# A minibinder against odorant binding protein 53

The target is odorant binding protein 53 from Pentatominae: MQDYRVFVLLYVVFALFLNESYGAEDQVECNDPNSFRVLERCCNNIPDEELLTEEDKAAGLMCDQTVFGNRTAPLTNEERLELYECMDECFYKATQLLTADMKLNETALIAEYDTPLENFPQWKEPMAKAVKTCIEKNVVLDVKPEAKCKSGAYQFSNCFGVNLYLNCPPENRKMDDECTKAREILEKC

The starting binder has 88 residues: VSIEELFDILKNSGPFSDFYDFLKDLYDEHKNGNYSPDDFKDLFEDFLNNSDFGGDDDDDDFFDDFFMRRRAKLFFKVFIKEVEKEEE

The two are predicted to dock like this:
């Protein structure tokens, strides 16, 4: 008679054990990819579609095929970094975000978000601030001298992404404890 | 880029095999009269929240995962646009 209750109870206890680690995964650290996923989850309604024109999508696909091609083998960390740097450099060049001598075009970067944001005014200042912060950081200095693609486009995209989520407009923030703690920690990185 | 060409790109990319399966299932459900393209965004956000695009877990850094999520978002936006074109 009670055999099915014992079975159900053991299943419930087992499920609770499986869920136990989900609380431990809430820990946020500057170099943990899960920390960024937490912060991205905590900022709603980024106008991603309005940021990419049809020309941007075509450039993205062209650059992806050019840089990644038909690769099937596992990649080292150094190989991945090279591909990422060259992918973003290709995209920035194709979308007019680099100067003729392959340096970040600060005027173009500032202007990139004016037109797409007319329907999302709460995002204008946060994005402009992120762009200016990443210009002031001079992220090209983080590029190694031996890098194949040296424009700093990848480093700028990373800096912009972090600062965009840190600058999330208050009306777009999830205000639970996890999101609040994650933002406080990541602001200091 | 056609839906078939996009699927070929993703199917041949090792880190994107789960993403290929996800988009293929969305496409098949849509063709069966389930899910509109408007529904795909919420389903994609759930997929991103439950997926790990990074390479090796010990060598992954914050920006490796971020780059791969940017790639997935690009491919998703292309996918949505091509599905909408086919409905015409």
């Amino acid at each position: 008679m009670q055999d099915y209750r014992v079975f159900v109870l053991l299943y419930v206890v087992f499920a609770l054990f499986l869920n136990e680690s989900y609380g431990a995964e809430d820990q946020v650290e500057c170099n943990d990819p899960n920390s960024f996923r937490v912060l991205e989850r905590c900022c709603n309604n980024i106008p991603d579609e309005e940021l990419l024109t049809e020309e941007d999508k075509a450039a993205g696909l062209m650059c992806d095929q050019t840089v990644f091609g038909n690769r099937t083998a596992p990649l080292t960390n150094e190989e991945r970094l090279e591909l990422y740097e060259c992918m973003d450099e290709c995209f920035y060049k194709a979308t007019q975000l680099l100067t003729a001598d392959m340096k970040l075009n600060e005027t173009a970067l500032i202007a990139e978000y004016d037109t797409p944001l007319e329907n999302f005014p709460q995002w204008k200042e946060p994005m402009a601030k992120a762009v200016k912060t990443c210009i002031e950081k001079n992220v090209v200095l983080d590029v190694k001298p031996e890098a194949k693609c040296k424009s700093g486009a990848y480093q700028f995209s990373n800096c912009f992404g972090v600062n965009l989520y840190l600058n999330c407009p208050p009306e777009n923030r999830k205000m639970d404890d996890e999101c609040t703690k994650a933002r406080e920690i990541l602001e200091k990185c | 880029v056609s839906i078939e060409e996009l699927f070929d790109i993703l199917k041949n990319s090792g880190p994107f095999s789960d993403f290929y399966d996800f988009l293929k299932d969305l496409y098949d459900e849509h063709k069966n009269g389930n899910y509109s393209p408007d529904d795909f965004k919420d389903l994609f956000e759930d997929f991103l929240n439950n997926s790990d695009f990074g390479g090796d877990d010990d060598d992954d850094d914050f920006f490796d995962d971020f780059f791969m999520r940017r790639r997935a978002k690009l491919f998703f936006k292309v996918f949505i646009k091509e599905v909408e074109k086919e409905e015409e």

The site is largely helical. It combines nonpolar and aromatic target residues, including F36, L61, F68, Y84, M87 and Y154, with charged ones such as R37, E40, D64, R80 and D88. The binder meets it mainly through helix 4.

Each trial is compared with the parent sequence, the best design up to that point, and every replacement is in the binder. All structures, and every gain, loss or tie described here, are computed rather than measured.

## 1. F62->G and R69->Q

With F62->G and R69->Q, the design ranks far lower. In the parent sequence, loop residue F62 rests against target F36, and R69 of helix 4 forms a salt bridge with target E40. Glycine removes the ring and glutamine the charge. The variant cannot be placed reliably, and either loss could be responsible.

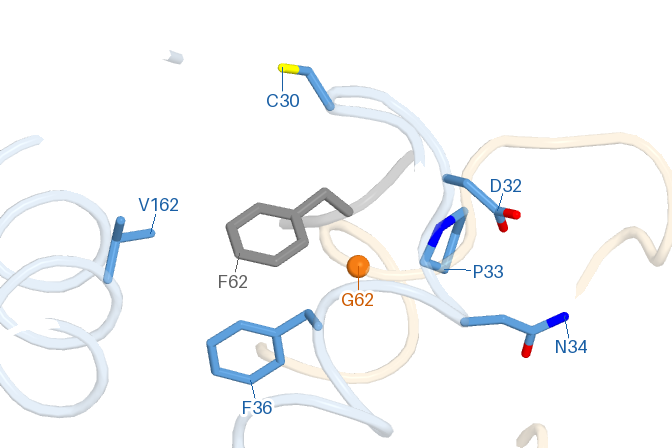
F62->G near target P33, F36 and V162, overlaid on the earlier pose, with the old side chain gray, the new residue orange and target residues blue. Throughout, dashed lines are the polar contacts of just the one model drawn; a bond that most other predictions lack is treated as absent in the text.

## 2. D59->M and F67->I

D59->M and F67->I make the modelled interaction much weaker. Loop residue D59 has no steady partner, whereas F67 of helix 4 nestles among target F68, Y84, M87 and Y154. A branched isoleucine probably fits this aromatic cluster less well than a flat ring, although the new pose is too uncertain to show it.

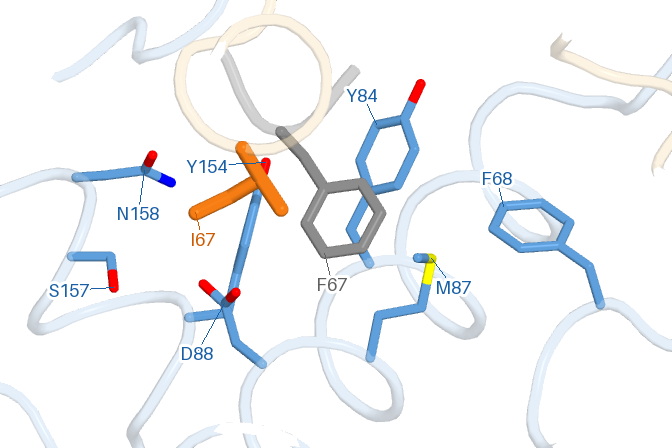
F67->I among target F68, Y84, M87 and Y154.

## 3. K73->N and V78->Q

The helix 4 pair K73->N and V78->Q scores far below the parent sequence. Asparagine gives up the lysine's salt bridge to target E40, and glutamine only grazes target K57 and L61, where valine lay against L61. The binder shifts, and its D65 and K77 leave target R37 and L52. Lost charge pairing and poorer nonpolar packing may both contribute.

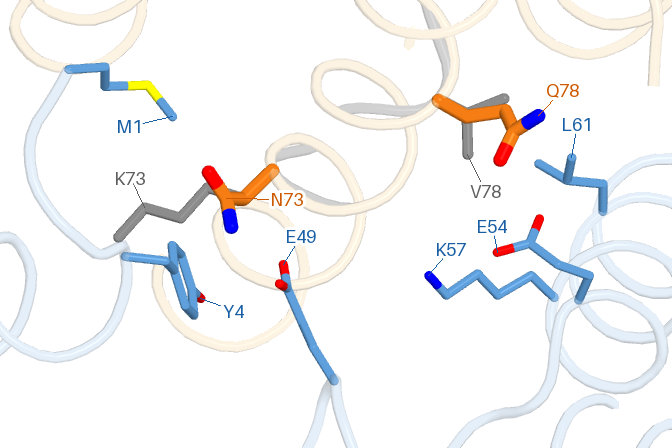
K73->N and V78->Q with target E54, K57 and L61, the old binder overlaid on the new pose.

## 4. F63->Y and R70->E

F63->Y with R70->E, both in helix 4, ranks much lower. Tyrosine adds a hydroxyl to a ring that touched target N158 and V162. Glutamate reverses the charge that paired with target D88, plausibly turning attraction into repulsion. No dependable pose emerges, and the effects cannot be separated.

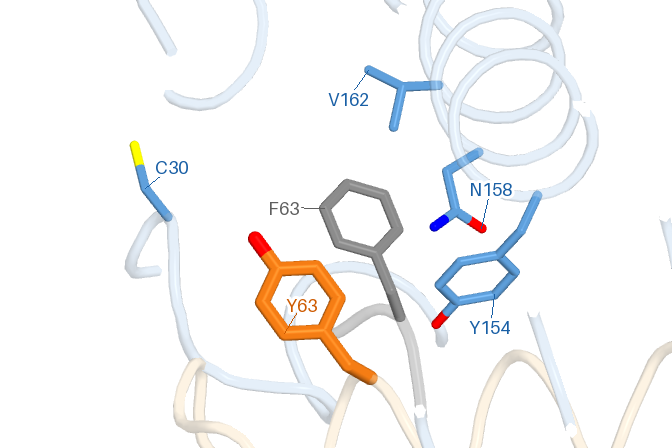
F63->Y near target Y154, N158 and V162, overlaid on the earlier pose.

## 5. S51->W and L74->R

After S51->W and L74->R, the modelled interaction gets far weaker. Loop residue S51 has no lasting contact, while L74 of helix 4 lies over target G60. Glycine leaves a shallow surface that may suit a nonpolar partner better than charged arginine. The bulky tryptophan could also interfere, and the variant's placement is unresolved.

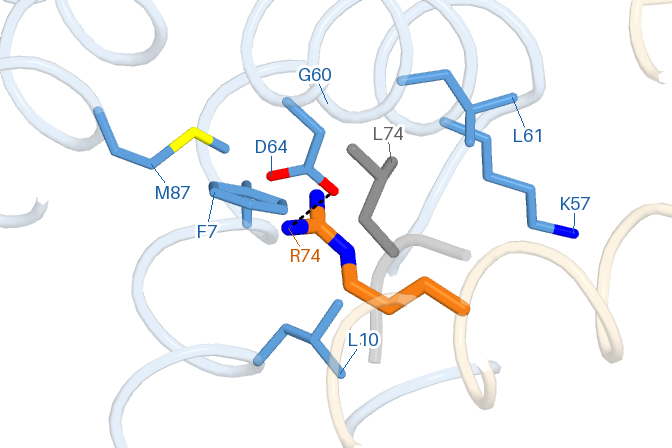
L74->R near target K57, G60, L61 and D64.

## 6. R69->D and K73->M

The variant carrying R69->D and K73->M scores far below the parent sequence. Both original residues form salt bridges from helix 4 to target E40. Methionine is neutral and aspartate would repel that glutamate, which may explain why no convincing pose is found.

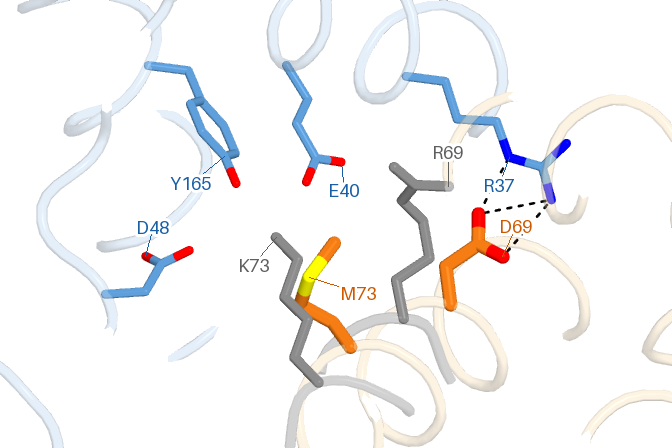
R69->D and K73->M with target R37, E40, D48 and Y165.

## 7. I9->L and F67->G

Combining I9->L with F67->G gives a design that ranks far lower. The helix 1 replacement is conservative, at a position touching target Q65. Glycine is the likelier cause, since it withdraws the ring from the target's aromatic cluster and tends to destabilize helices. The resulting pose is unreliable.

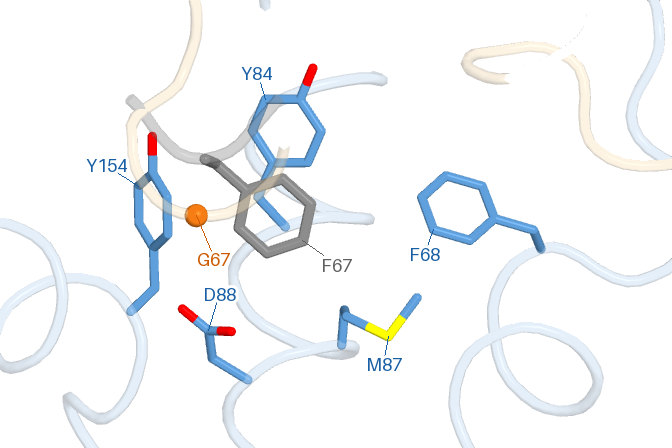
F67->G among target F68, Y84, M87 and Y154.

## 8. V1->L and F67->Y

V1->L and F67->Y leave the modelled interaction much weaker. At the binder's N terminus, leucine keeps valine's contact with target L61. Tyrosine gains a hydrogen bond to target D88 but leaves target F68 and M87. The pose moves, breaking binder R70's salt bridge to D88 and binder D64's hydrogen bond to target Y84. The new bond apparently does not repay these losses.

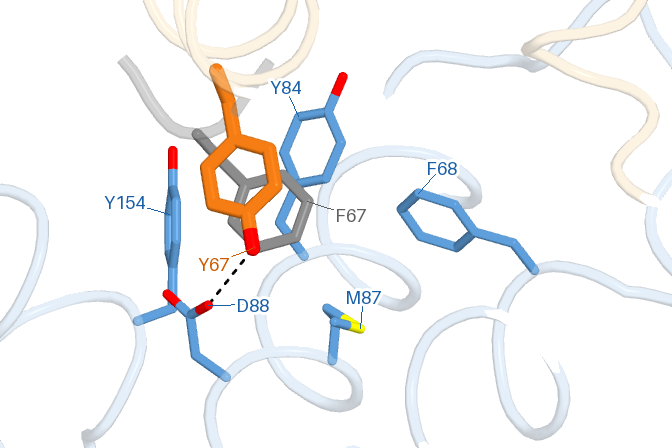
F67->Y with target F68, Y84, D88 and Y154.

## 9. F62->P and L74->F

With F62->P and L74->F, the design ranks higher, and both replacements enter the parent sequence. Where leucine touched target G60, phenylalanine also reaches L52, K57 and L61, suggesting that a broad ring covers this surface better. Proline exchanges target F36 for N31 and may stiffen the loop before helix 4.

In the shifted pose, binder N12, S13 and D61 gain hydrogen bonds to target N70, D64 and Y154, respectively, while binder V78 leaves target L61. Neither replacement can be credited alone.

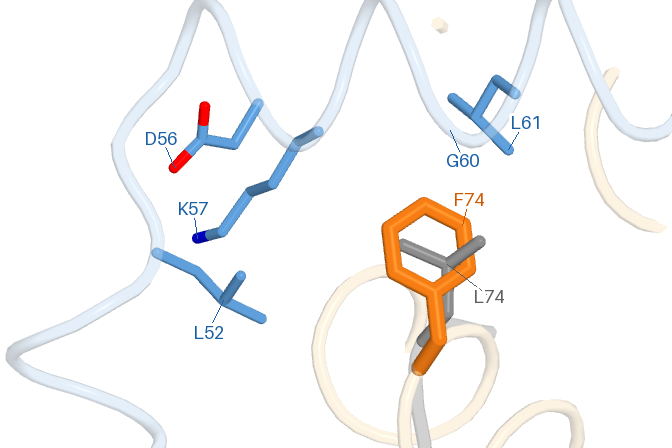
L74->F with target L52, K57, G60 and L61.

## 10. P15->Y and F75->R

P15->Y together with F75->R scores far below the new parent sequence. F75 of helix 4 lies against target L61 and D64. Arginine might pair with the aspartate but would probably cover the leucine poorly. P15 has no steady contact at this stage, though it may shape its loop. The variant has no trustworthy pose.

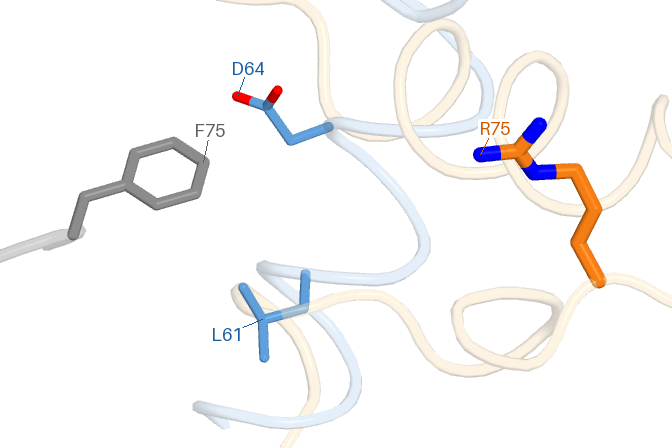
F75->R beside target L61 and D64, overlaid on the earlier pose.

## 11. P62->D and F67->Y

Under P62->D and F67->Y, the modelled interaction gets far weaker. Aspartate merely brushes target N34, whereas proline sat against N31. Tyrosine again bonds to target D88 and loses target F68. The binder moves, and its S13 and D61 lose their hydrogen bonds. A looser loop and a more polar ring may each play a part.

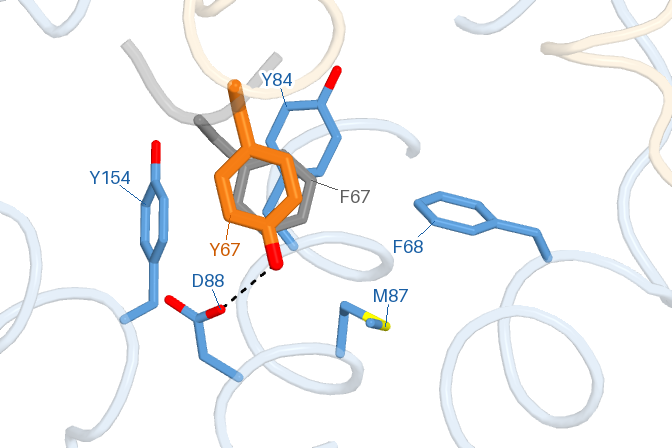
F67->Y amid target F68, Y84, M87 and D88.

## 12. F53->W and D61->Q

The loop replacements F53->W and D61->Q rank about level with the parent sequence and are not kept. Neither ring at binder position 53 steadily touches the target. Position 61 trades its hydrogen bond to target Y154 for one to the backbone of target N77, which may be a roughly even exchange.

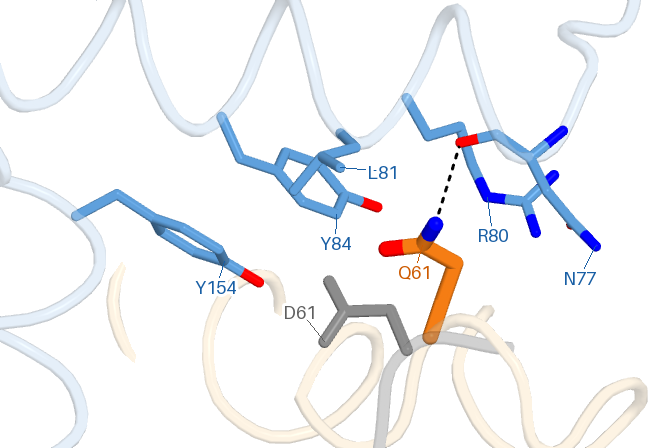
D61->Q with target N77, R80 and Y154.

## 13. K41->R and N49->D

K41->R and N49->D, both in helix 3, make the modelled interaction stronger and are carried forward. Arginine preserves lysine's salt bridge to target E49. Binder position 49 stays marginal, skimming target R37 instead of target R41. A negative charge near these arginines may help, but the contacts do not clearly explain the gain.

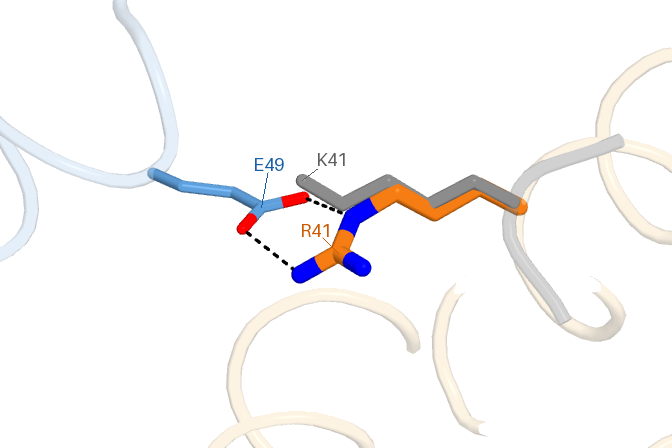
K41->R opposite target E49.

## 14. I9->V and F67->Y

With I9->V and F67->Y, the modelled interaction is essentially unchanged, and the parent sequence stands. Valine retains isoleucine's contact with target L61 and adds target D64. Tyrosine bonds to target D88 but leaves F68 and M87, and binder R70 loses its salt bridge. New contacts from binder V1 to target K57 and A58 may help compensate.

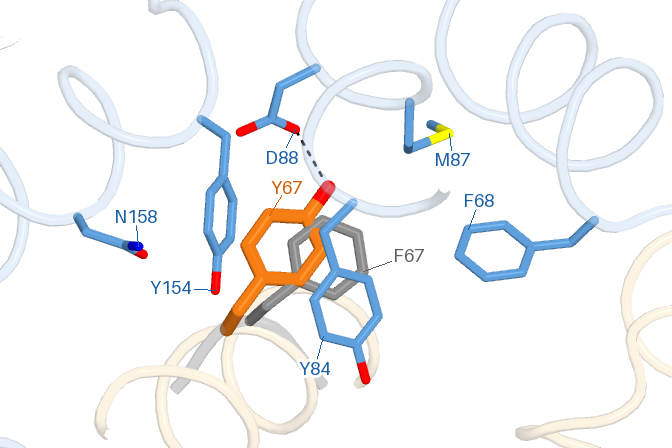
F67->Y with target Y84, D88, Y154 and N158.

## 15. N12->S and R69->Q

The pair N12->S and R69->Q ranks lower. In helix 1, serine does not maintain asparagine's backbone hydrogen bonds to target N70 and R71. Glutamine removes a positive charge close to target R37, but also the salt bridge to E40. The pose shifts, and any relief of repulsion seems outweighed by the losses.

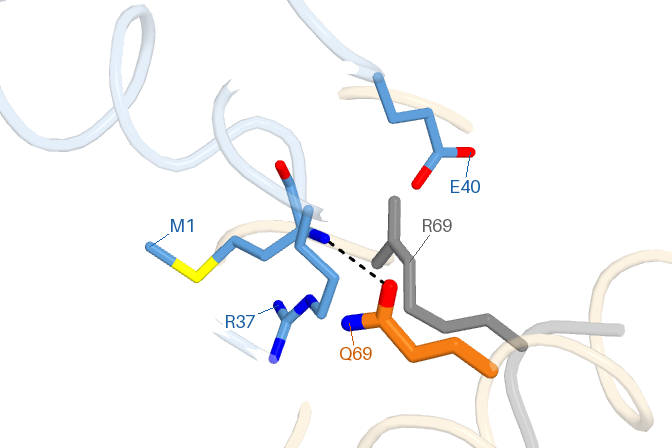
R69->Q near target R37 and E40.

## 16. F67->Y and R69->Q

Together, F67->Y and R69->Q score far below the parent sequence. Tyrosine keeps target F68 and Y84 but loses M87 and Y154, while glutamine holds neither target R37 nor E40. The displaced binder gains salt bridges to target R80 and D48, apparently too little to offset the disruption along helix 4.

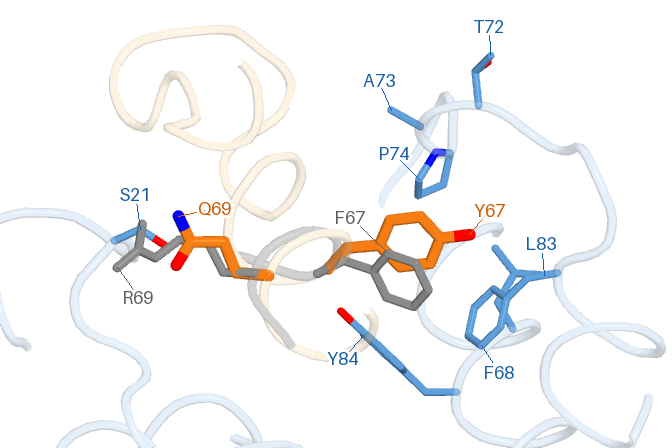
F67->Y and R69->Q with target F68 and Y84, the old binder overlaid on the new pose.

## 17. I9->V and R69->Q

I9->V with R69->Q makes the modelled interaction weaker. Valine again adds target D64 to its contact with L61, and glutamine stays against target R37 without bridging to E40. Since I9->V was part of a neutral pair in trial 14, the missing salt bridge is the likelier cause.

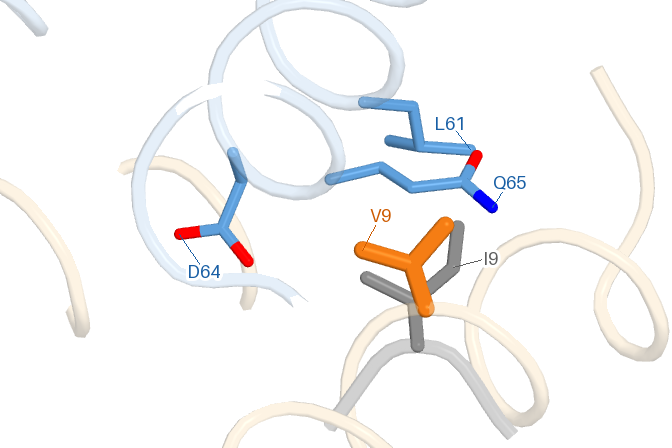
I9->V beside target L61, D64 and Q65.

## 18. D21->K and F67->Y

A design with D21->K and F67->Y ranks lower. Position 21 in helix 2 has no steady target contact either way. Tyrosine keeps the phenylalanine's neighbors, but binder N12, P15 and F63 lose interactions with target N70, L75 and Y154. The contacts at the replaced positions do not explain the decline.

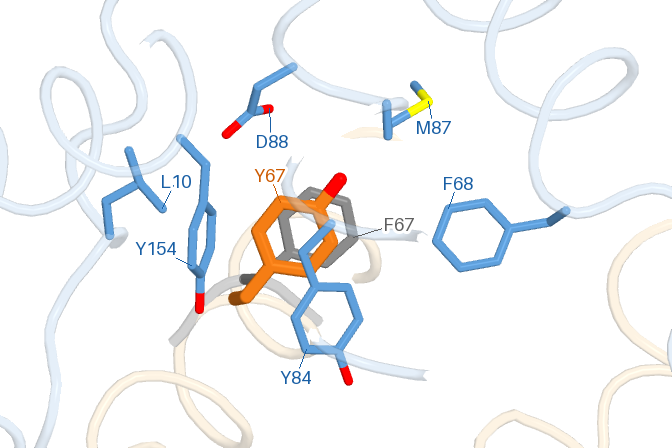
F67->Y among target F68, Y84, M87 and Y154.

## The resulting design

The best design comes from trial 13 and carries K41->R, N49->D, F62->P and L74->F. It ranks far higher than the start, and its interface is predicted with confidence.

Its sequence is: VSIEELFDILKNSGPFSDFYDFLKDLYDEHKNGNYSPDDFRDLFEDFLDNSDFGGDDDDDDPFDDFFMRRRAKFFFKVFIKEVEKEEE

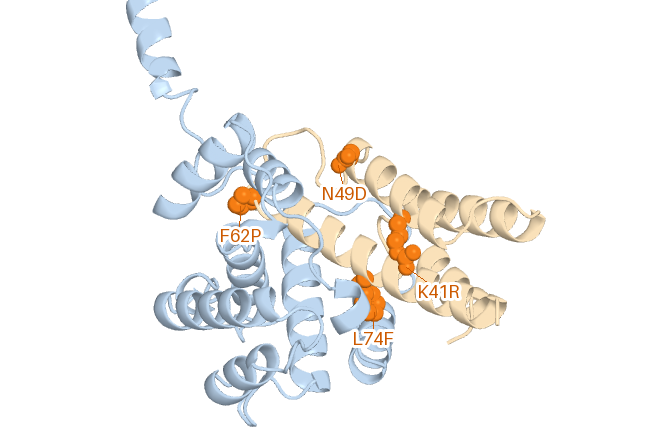
The final complex, with the target pale blue, the binder pale orange and side chains that differ from the start as orange spheres.

## What this target wants from a binder

The predictions favor a helix that presents aromatic rings flanked by complementary charges. Binder F67 occupies the cluster of target F68, Y84, M87 and Y154. Binder F63 and F66 cover target F36 and N158, while binder F74 and F75 cover the surface around target L61.

Positive side chains are favored at binder positions 69 and 73 opposite target E40, at 70 opposite D88, at 71 opposite D64 and at 41 opposite E49. Acidic binder residues 64 and 65 meet target R80 and R37. At the rim, the preferred design has proline at 62 and backbone hydrogen bonds from its N12 and G14 to the target segment spanning F68 to R71.

The predictions argue against neutralizing or reversing the charges facing target E40 and D88, putting arginine at binder position 74 or 75, or shrinking F67. Even tyrosine at 67 at best accompanies a tie, so an added hydrogen bond should be weighed against the contacts it displaces. Because every trial pairs two replacements, these preferences for single positions remain inferences.